Engineer: The target is a bacterial GST N-terminal domain-containing protein.

Target sequence: MKFVRWFLGRIILLLDFIFTPRSKKRPVDAQQKLDTHTQTLKLYQFKACPFCVKVRRAIKREGLNIETRDAKNNPQFRQELAQLGGKVKVPCLRIEQDNKVTWLYESSDIVNYLEKLERAA

Starting minibinder: DKKKILVEILKILVQILIYLKKKYKENGNNEEIKAIIEFIYFLIIIIADATDEDDEEVKELEKEAEEIIKKV

Predicted structure:
């Protein structure tokens, strides 16, 4: 990996932290309801990927609690993307519902899904 | 006006993306240019967030940037 990419990745992480978006707040009962829905979601991602940053910022804005899976440094997660999801691409949201697993790629589709999930709660 | 300034910065950043995509293609899909494109897209993301959404011009600029980077 080239120095330029590493250096810019460090800056991305720093700026994302400094400009952390404000989270929506809600009563504890409403938050617990959302957490029940989001506990079956998994976000496969790279930390410094801007598409992944976009999704993580949306998660923060909506006040959602979603497990992240580091597909850059964990070969098992990359293998799960390849074999179960169908392609090694991040971000990818793994959605488990009613004994079905959906692998949602494309950062904009993921953000839209998360925003709709928050509004339905 | 702070929002007006941020929108003008977004417009400039989108023009930079258009230029860099052209240079990316002209230079054999150079990985250093790609990294810079991704960084500019990240800047667009955080600045768009700072404008407090729902502005249609900001949403359109964000969408334009996304379409550019998808082809990189």

Analyst: All structures and outcomes here are computed predictions, not measurements.

Engineer: What does K34Y/A35S/I46A/D49E do? On binder helix 2, Lys34 grazes target Arg5 and Ala35 rests against it, Ile46 contacts target Phe19 and Arg57, and Asp49 salt-bridges target Arg57 and Arg61.

Analyst: Predicted binding is greatly reduced, and no reliable pose emerges. Shrinking Ile46 may remove hydrophobic contact, but no edit is isolated.

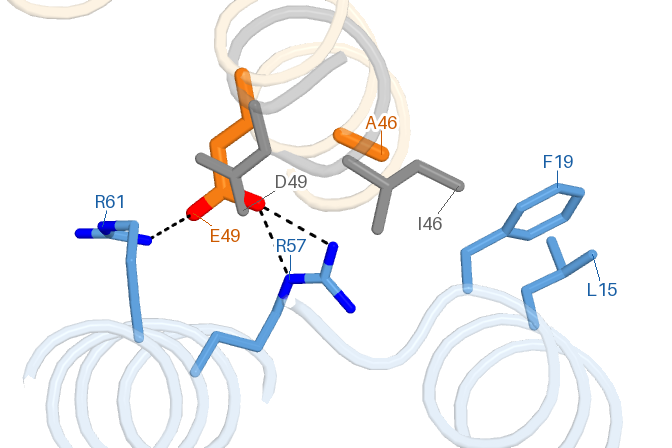
D49E and I46A near target Leu15, Phe19, Arg57 and Arg61, with old side chains gray, new ones orange and target residues blue. Here and below, any dashes link polar atoms that lie close in one sampled model; the text follows the consensus of the predictions, so the two can differ.

Engineer: And K34W/A35V/E38D? Binder Glu38 salt-bridges target Arg5 and touches Pro50.

Analyst: It is predicted to bind far worse. Binder Trp34 finds no steady partner, while Val35 adds target Met1. Asp38 keeps target Pro50 but loses Arg5, perhaps because its shorter side chain cannot reach.

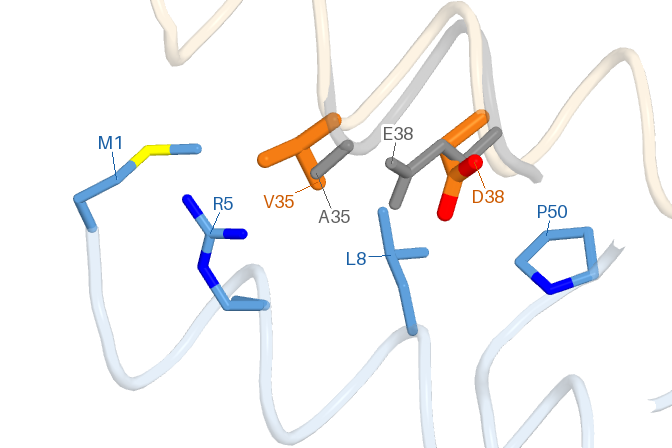
A35V and E38D near target Met1, Arg5, Leu8 and Pro50.

Engineer: How about A35I/F39W/E66S? Binder Phe39 lies against target Leu8, Ile11 and Ile12. Glu66, on helix 3, salt-bridges target Lys54 and hydrogen-bonds to Ser108.

Analyst: This is predicted to be very harmful. Binder Ile35 still meets target Arg5, and Trp39 adds target Leu15. Ser66 keeps the hydrogen bond but not the salt bridge. Lost charge pairing or extra bulk could be responsible.

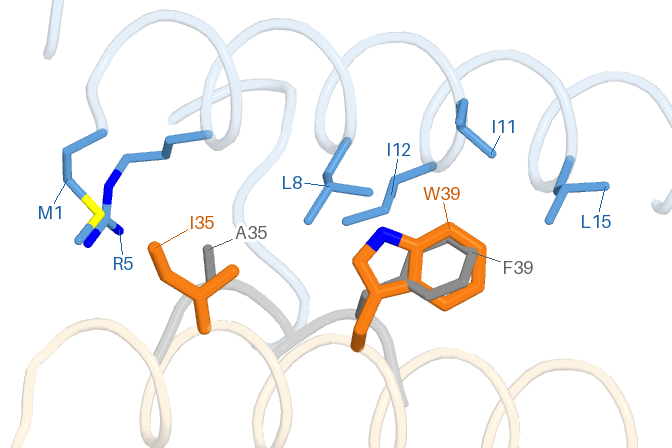
F39W and A35I near target Arg5, Leu8, Ile11, Ile12 and Leu15.

Engineer: What about E31R/Y41V/F42R/E66R? Binder Glu31 pairs with target Arg5. Tyr41 contacts target Pro50 and Phe51 and hydrogen-bonds to Lys54, while Phe42 nestles among target Ile12, Leu15, Asp16 and Val53.

Analyst: It is predicted to weaken binding drastically, with no dependable pose. Arginines facing positive target residues probably repel, and removing the aromatic rings likely sacrifices packing.

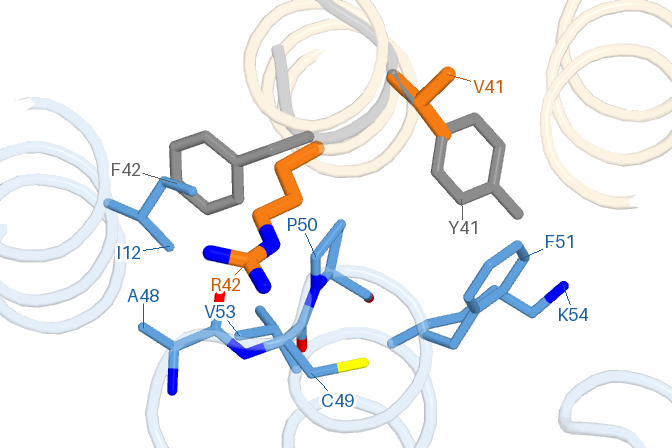
F42R and Y41V, overlaid on the earlier pose, near target Ile12, Pro50, Phe51, Val53 and Lys54.

Engineer: And F39Y/L43H/D49L? Binder Leu43 only brushes target Leu15, between the Phe39 and Asp49 contacts.

Analyst: Predicted binding is sharply reduced. The pose shifts, with binder Tyr39 and His43 hydrogen-bonding to the target backbone at Ala48 and Ile12, respectively. Leu49 merely grazes target Arg57, and the salt bridges to target Arg5 disappear. The new hydrogen bonds apparently cannot compensate.

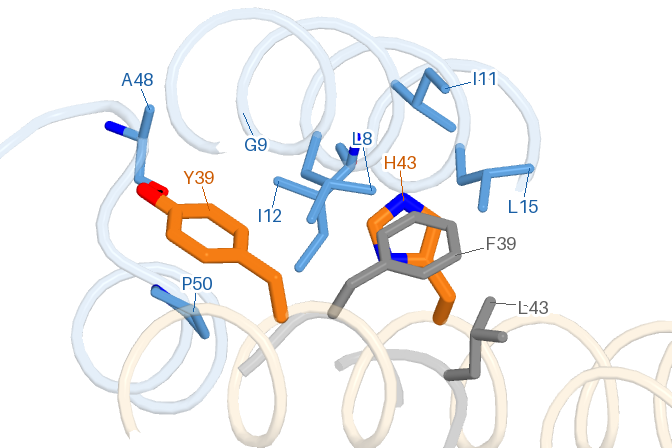
F39Y and L43H near target Leu8, Ile12, Leu15 and Ala48.

Engineer: What of E32K/F42V/D49G? Binder Glu32 touches target Val4, and the other edits replace the central ring and the acid facing target Arg57 and Arg61.

Analyst: The variant is predicted to bind worse. Binder Lys32 moves to target Met1, Val42 reaches only target Ile12 and Pro50, and Gly49 has no steady contact. Thinner packing and lost salt bridges are both plausible causes.

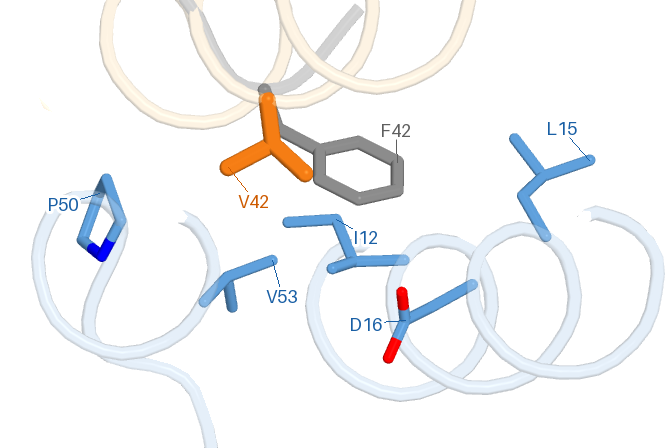
F42V near target Ile12, Leu15, Asp16, Pro50 and Val53.

Engineer: How does E31D/I36Q/L43F fare? Binder Glu31 has its bridge to target Arg5, while Ile36 and Leu43 skim target Leu8 and Leu15, respectively.

Analyst: It is predicted to be strongly harmful. Binder Asp31 trades the bridge for a backbone hydrogen bond, Gln36 still skims target Leu8, and Phe43 settles against target Leu15. Shortening the acid may matter, as may putting polar glutamine beside a hydrophobic patch.

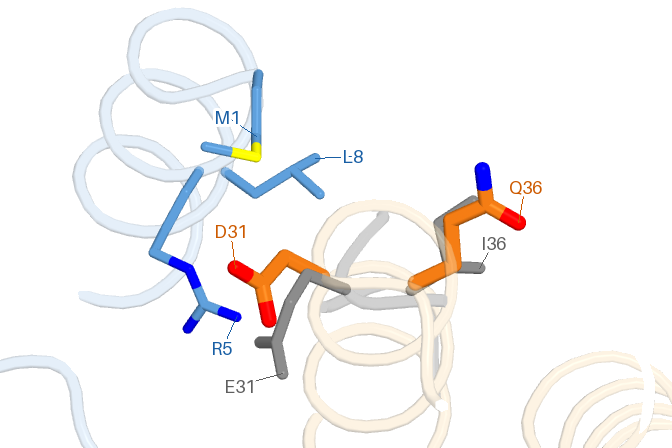
E31D and I36Q near target Met1, Arg5 and Leu8.

Engineer: And E32D/E53P? Binder Glu32 sits against target Val4, and Glu53, in a loop, has no steady partner.

Analyst: Predicted binding is improved, making this the incumbent. Binder Asp32 keeps target Val4 and Pro53 has no steady contact here, so the contacts don't explain the gain. Proline might stiffen the loop.

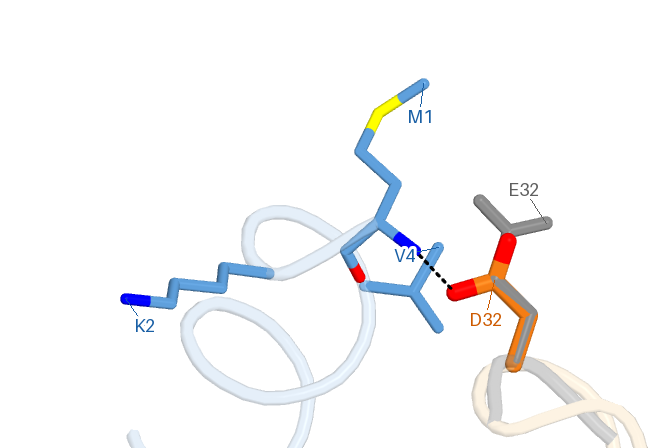
E32D near target Met1, Lys2 and Val4.

Engineer: What about V14L/A48K/D54H? Binder Val14 on helix 1, Ala48 on helix 2 and Asp54 in the loop all lack steady target contacts.

Analyst: The combination is predicted to be helpful and becomes the incumbent. Binder Leu14 stays off the interface, His54 grazes target Glu115, and Lys48 sits near the like-charged target Arg61. Binder Glu62 gains a salt bridge to target Lys54, which may contribute.

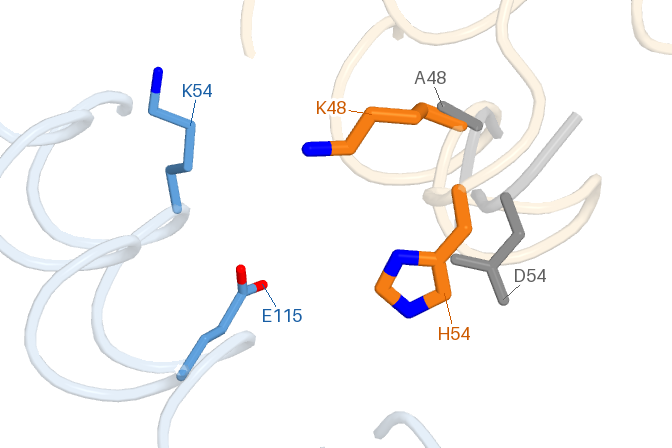
A48K and D54H with target Lys54 and Glu115.

Engineer: And E38Q/Y41F/D49N? Binder Glu38 and Asp49 pair with target arginines, and Tyr41 hydrogen-bonds to target Lys54.

Analyst: It is predicted to bind far worse than the incumbent, without a trustworthy pose. The shapes are similar, so the missing charges, and possibly the hydroxyl, are the likely cause.

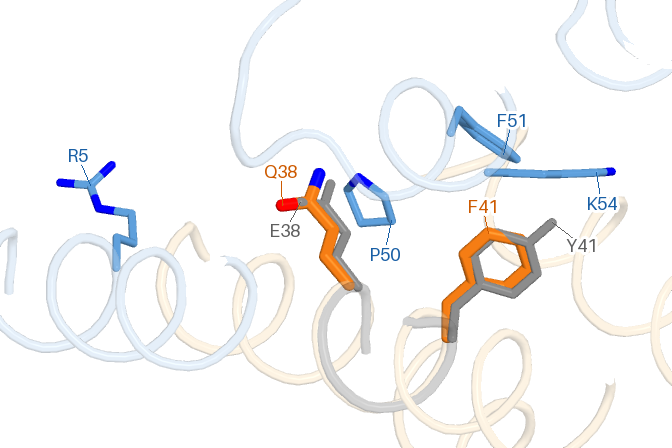
Y41F and E38Q near target Arg5, Pro50, Phe51 and Lys54.

Engineer: What does I16T/E62Q/I69V do? Binder Ile16 is off the interface. On helix 3, Glu62 bridges to target Lys54 and Ile69 contacts target Phe51.

Analyst: Predicted binding is essentially unchanged, and the incumbent stays. Binder Thr16 remains off the interface, Val69 keeps target Phe51, and Lys70 joins it there. Gln62 only brushes target Lys54, and binder Tyr41 loses its hydrogen bond. Both links look dispensable here, so Glu62's bridge may not explain the earlier gain.

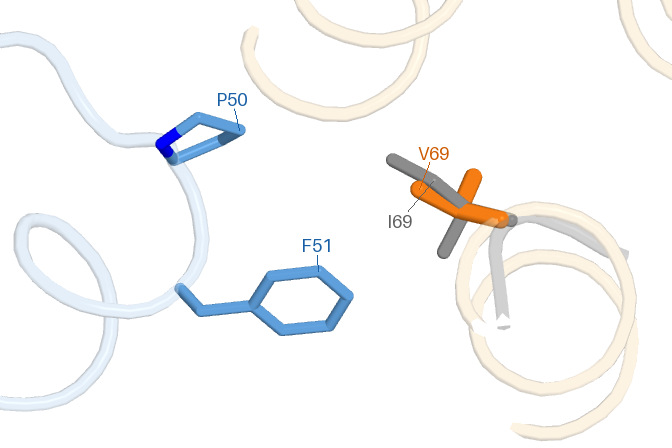
I69V near target Pro50 and Phe51.

Engineer: And K34E/A35V/F42E/I69T? Binder Lys34 and Ala35 border target Arg5, Phe42 fills the patch around target Leu15, and Ile69 meets target Phe51.

Analyst: This is predicted to weaken binding greatly. Binder Glu34 has no steady partner, Val35 adds target Met1, and Thr69 keeps target Phe51. Glu42 loses target Leu15, Asp16 and Val53, and a charge probably suits this largely hydrophobic site poorly.

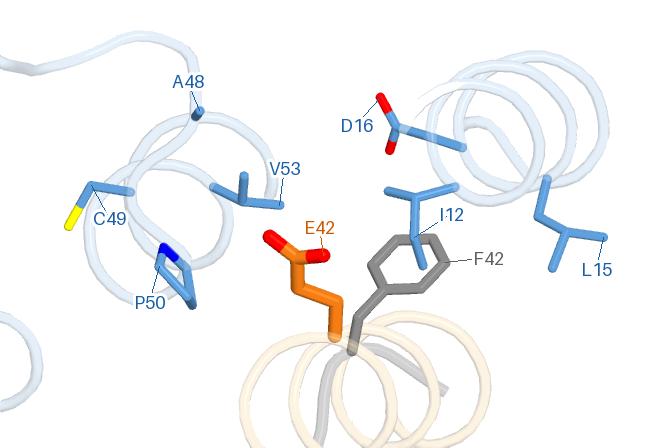
F42E near target Ile12, Leu15, Asp16, Pro50 and Val53.

Engineer: How about E38Q/E62D? These binder acids pair with target Arg5 and Lys54, respectively.

Analyst: Predicted binding is much reduced. Binder Asp62 keeps its bridge, whereas Gln38 retains only target Pro50. That points toward the lost Arg5 pairing, although binder Asp32 also leaves target Val4.

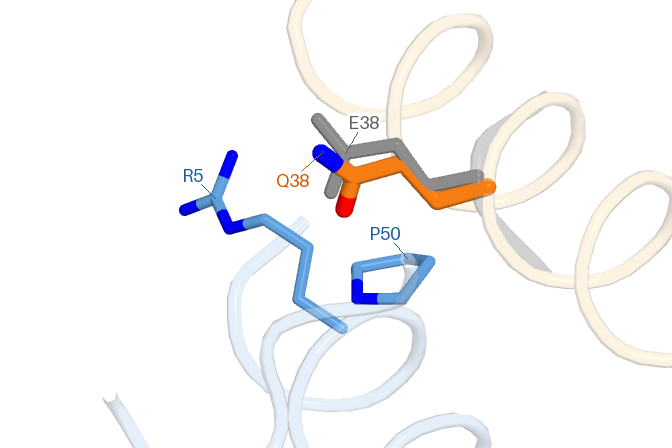
E38Q near target Arg5 and Pro50.

Engineer: And E31Y/E38Q/E66S/K70R? Binder Glu31 and Glu38 hold target Arg5, Glu66 holds target Lys54 and Ser108, and Lys70 grazes target Glu106.

Analyst: It is predicted to be severely harmful. None of the replaced acids' salt bridges survives, probably the main cost. Binder Ser66 also loses its hydrogen bond, and Arg70 only skims target Phe51 and Glu106.

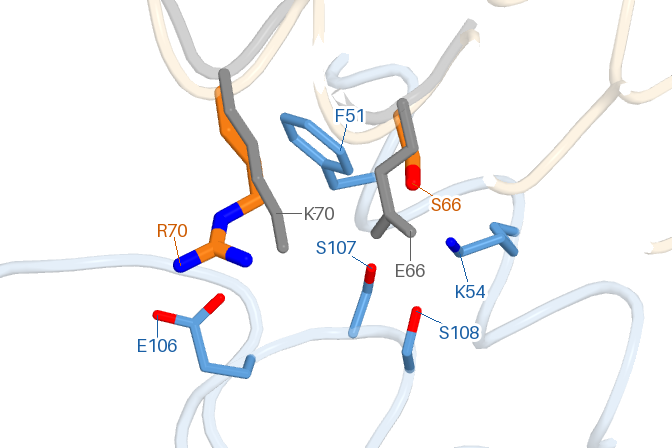
E66S and K70R near target Phe51, Lys54, Glu106 and Ser108.

Engineer: What about D1S/K2M/I46L/E60R? Of these binder residues, only Ile46 steadily contacts the target, at Phe19 and Arg57.

Analyst: This is predicted to strengthen binding and becomes the incumbent. Binder Leu46 trades target Arg57 for Leu15 while keeping Phe19, plausibly a better hydrophobic fit. The other edits make no steady contact but could act indirectly.

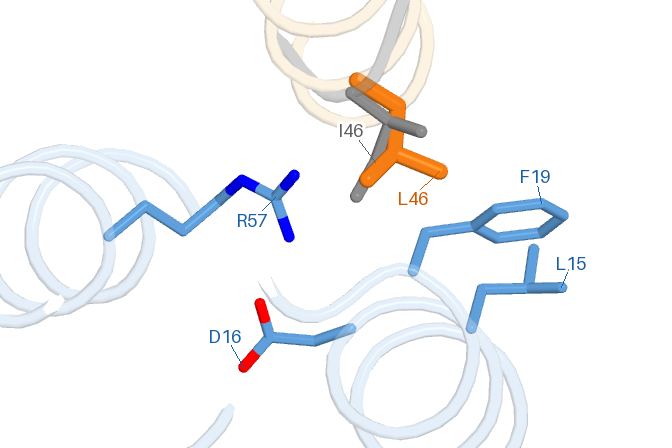
I46L near target Leu15, Asp16, Phe19 and Arg57.

Engineer: And D49E/P53L? Binder Asp49 bridges to target Arg57 and Arg61, and Pro53 now rests on that Arg61.

Analyst: It is predicted to bind worse. Binder Glu49 keeps both bridges, but Leu53 loses its contact, and binder Tyr41 and Ile45 leave target Pro50. A longer acid or looser loop may unsettle helix 2.

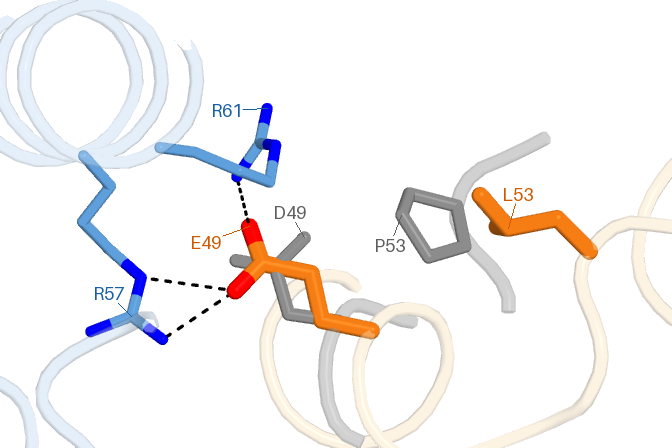
D49E and P53L near target Arg57 and Arg61.

Engineer: Which design is best overall?

Analyst: The incumbent, carrying E32D/E53P, V14L/A48K/D54H and D1S/K2M/I46L/E60R. It is predicted to bind far better than the start, with a confidently modelled interface.

Final sequence: SMKKILVEILKILLQILIYLKKKYKENGNNEDIKAIIEFIYFLIILIKDATDPHDEEVKRLEKEAEEIIKKV

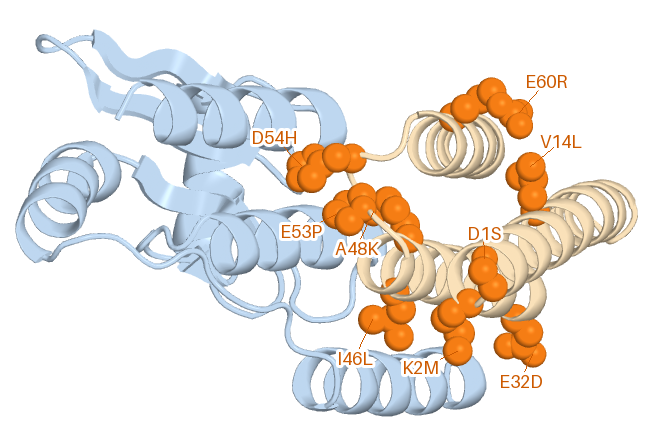
The final complex, with the target pale blue, the binder pale orange and side chains that differ from the start as orange spheres.

Engineer: What does this target want from a binder?

Analyst: The predictions favor a hydrophobic helix face flanked by acids, though the edits always come in groups. Binder Phe39, Phe42 and Leu46 cover the target stretch from Leu8 to Phe19, while Tyr41, Ile45 and Ile69 cover target Pro50 and Phe51. Binder Glu31 and Glu38 pair with target Arg5, Asp49 with target Arg57 and Arg61, and Glu66 with target Lys54. Small Ala35 and loop Pro53 look worth keeping on the binder, while positions 62 and 69 allow some variation.

The predictions disfavor neutralizing or reversing the acids at binder positions 31, 38, 49 and 66, shortening those at 31 and 38, and putting small or charged side chains at 42.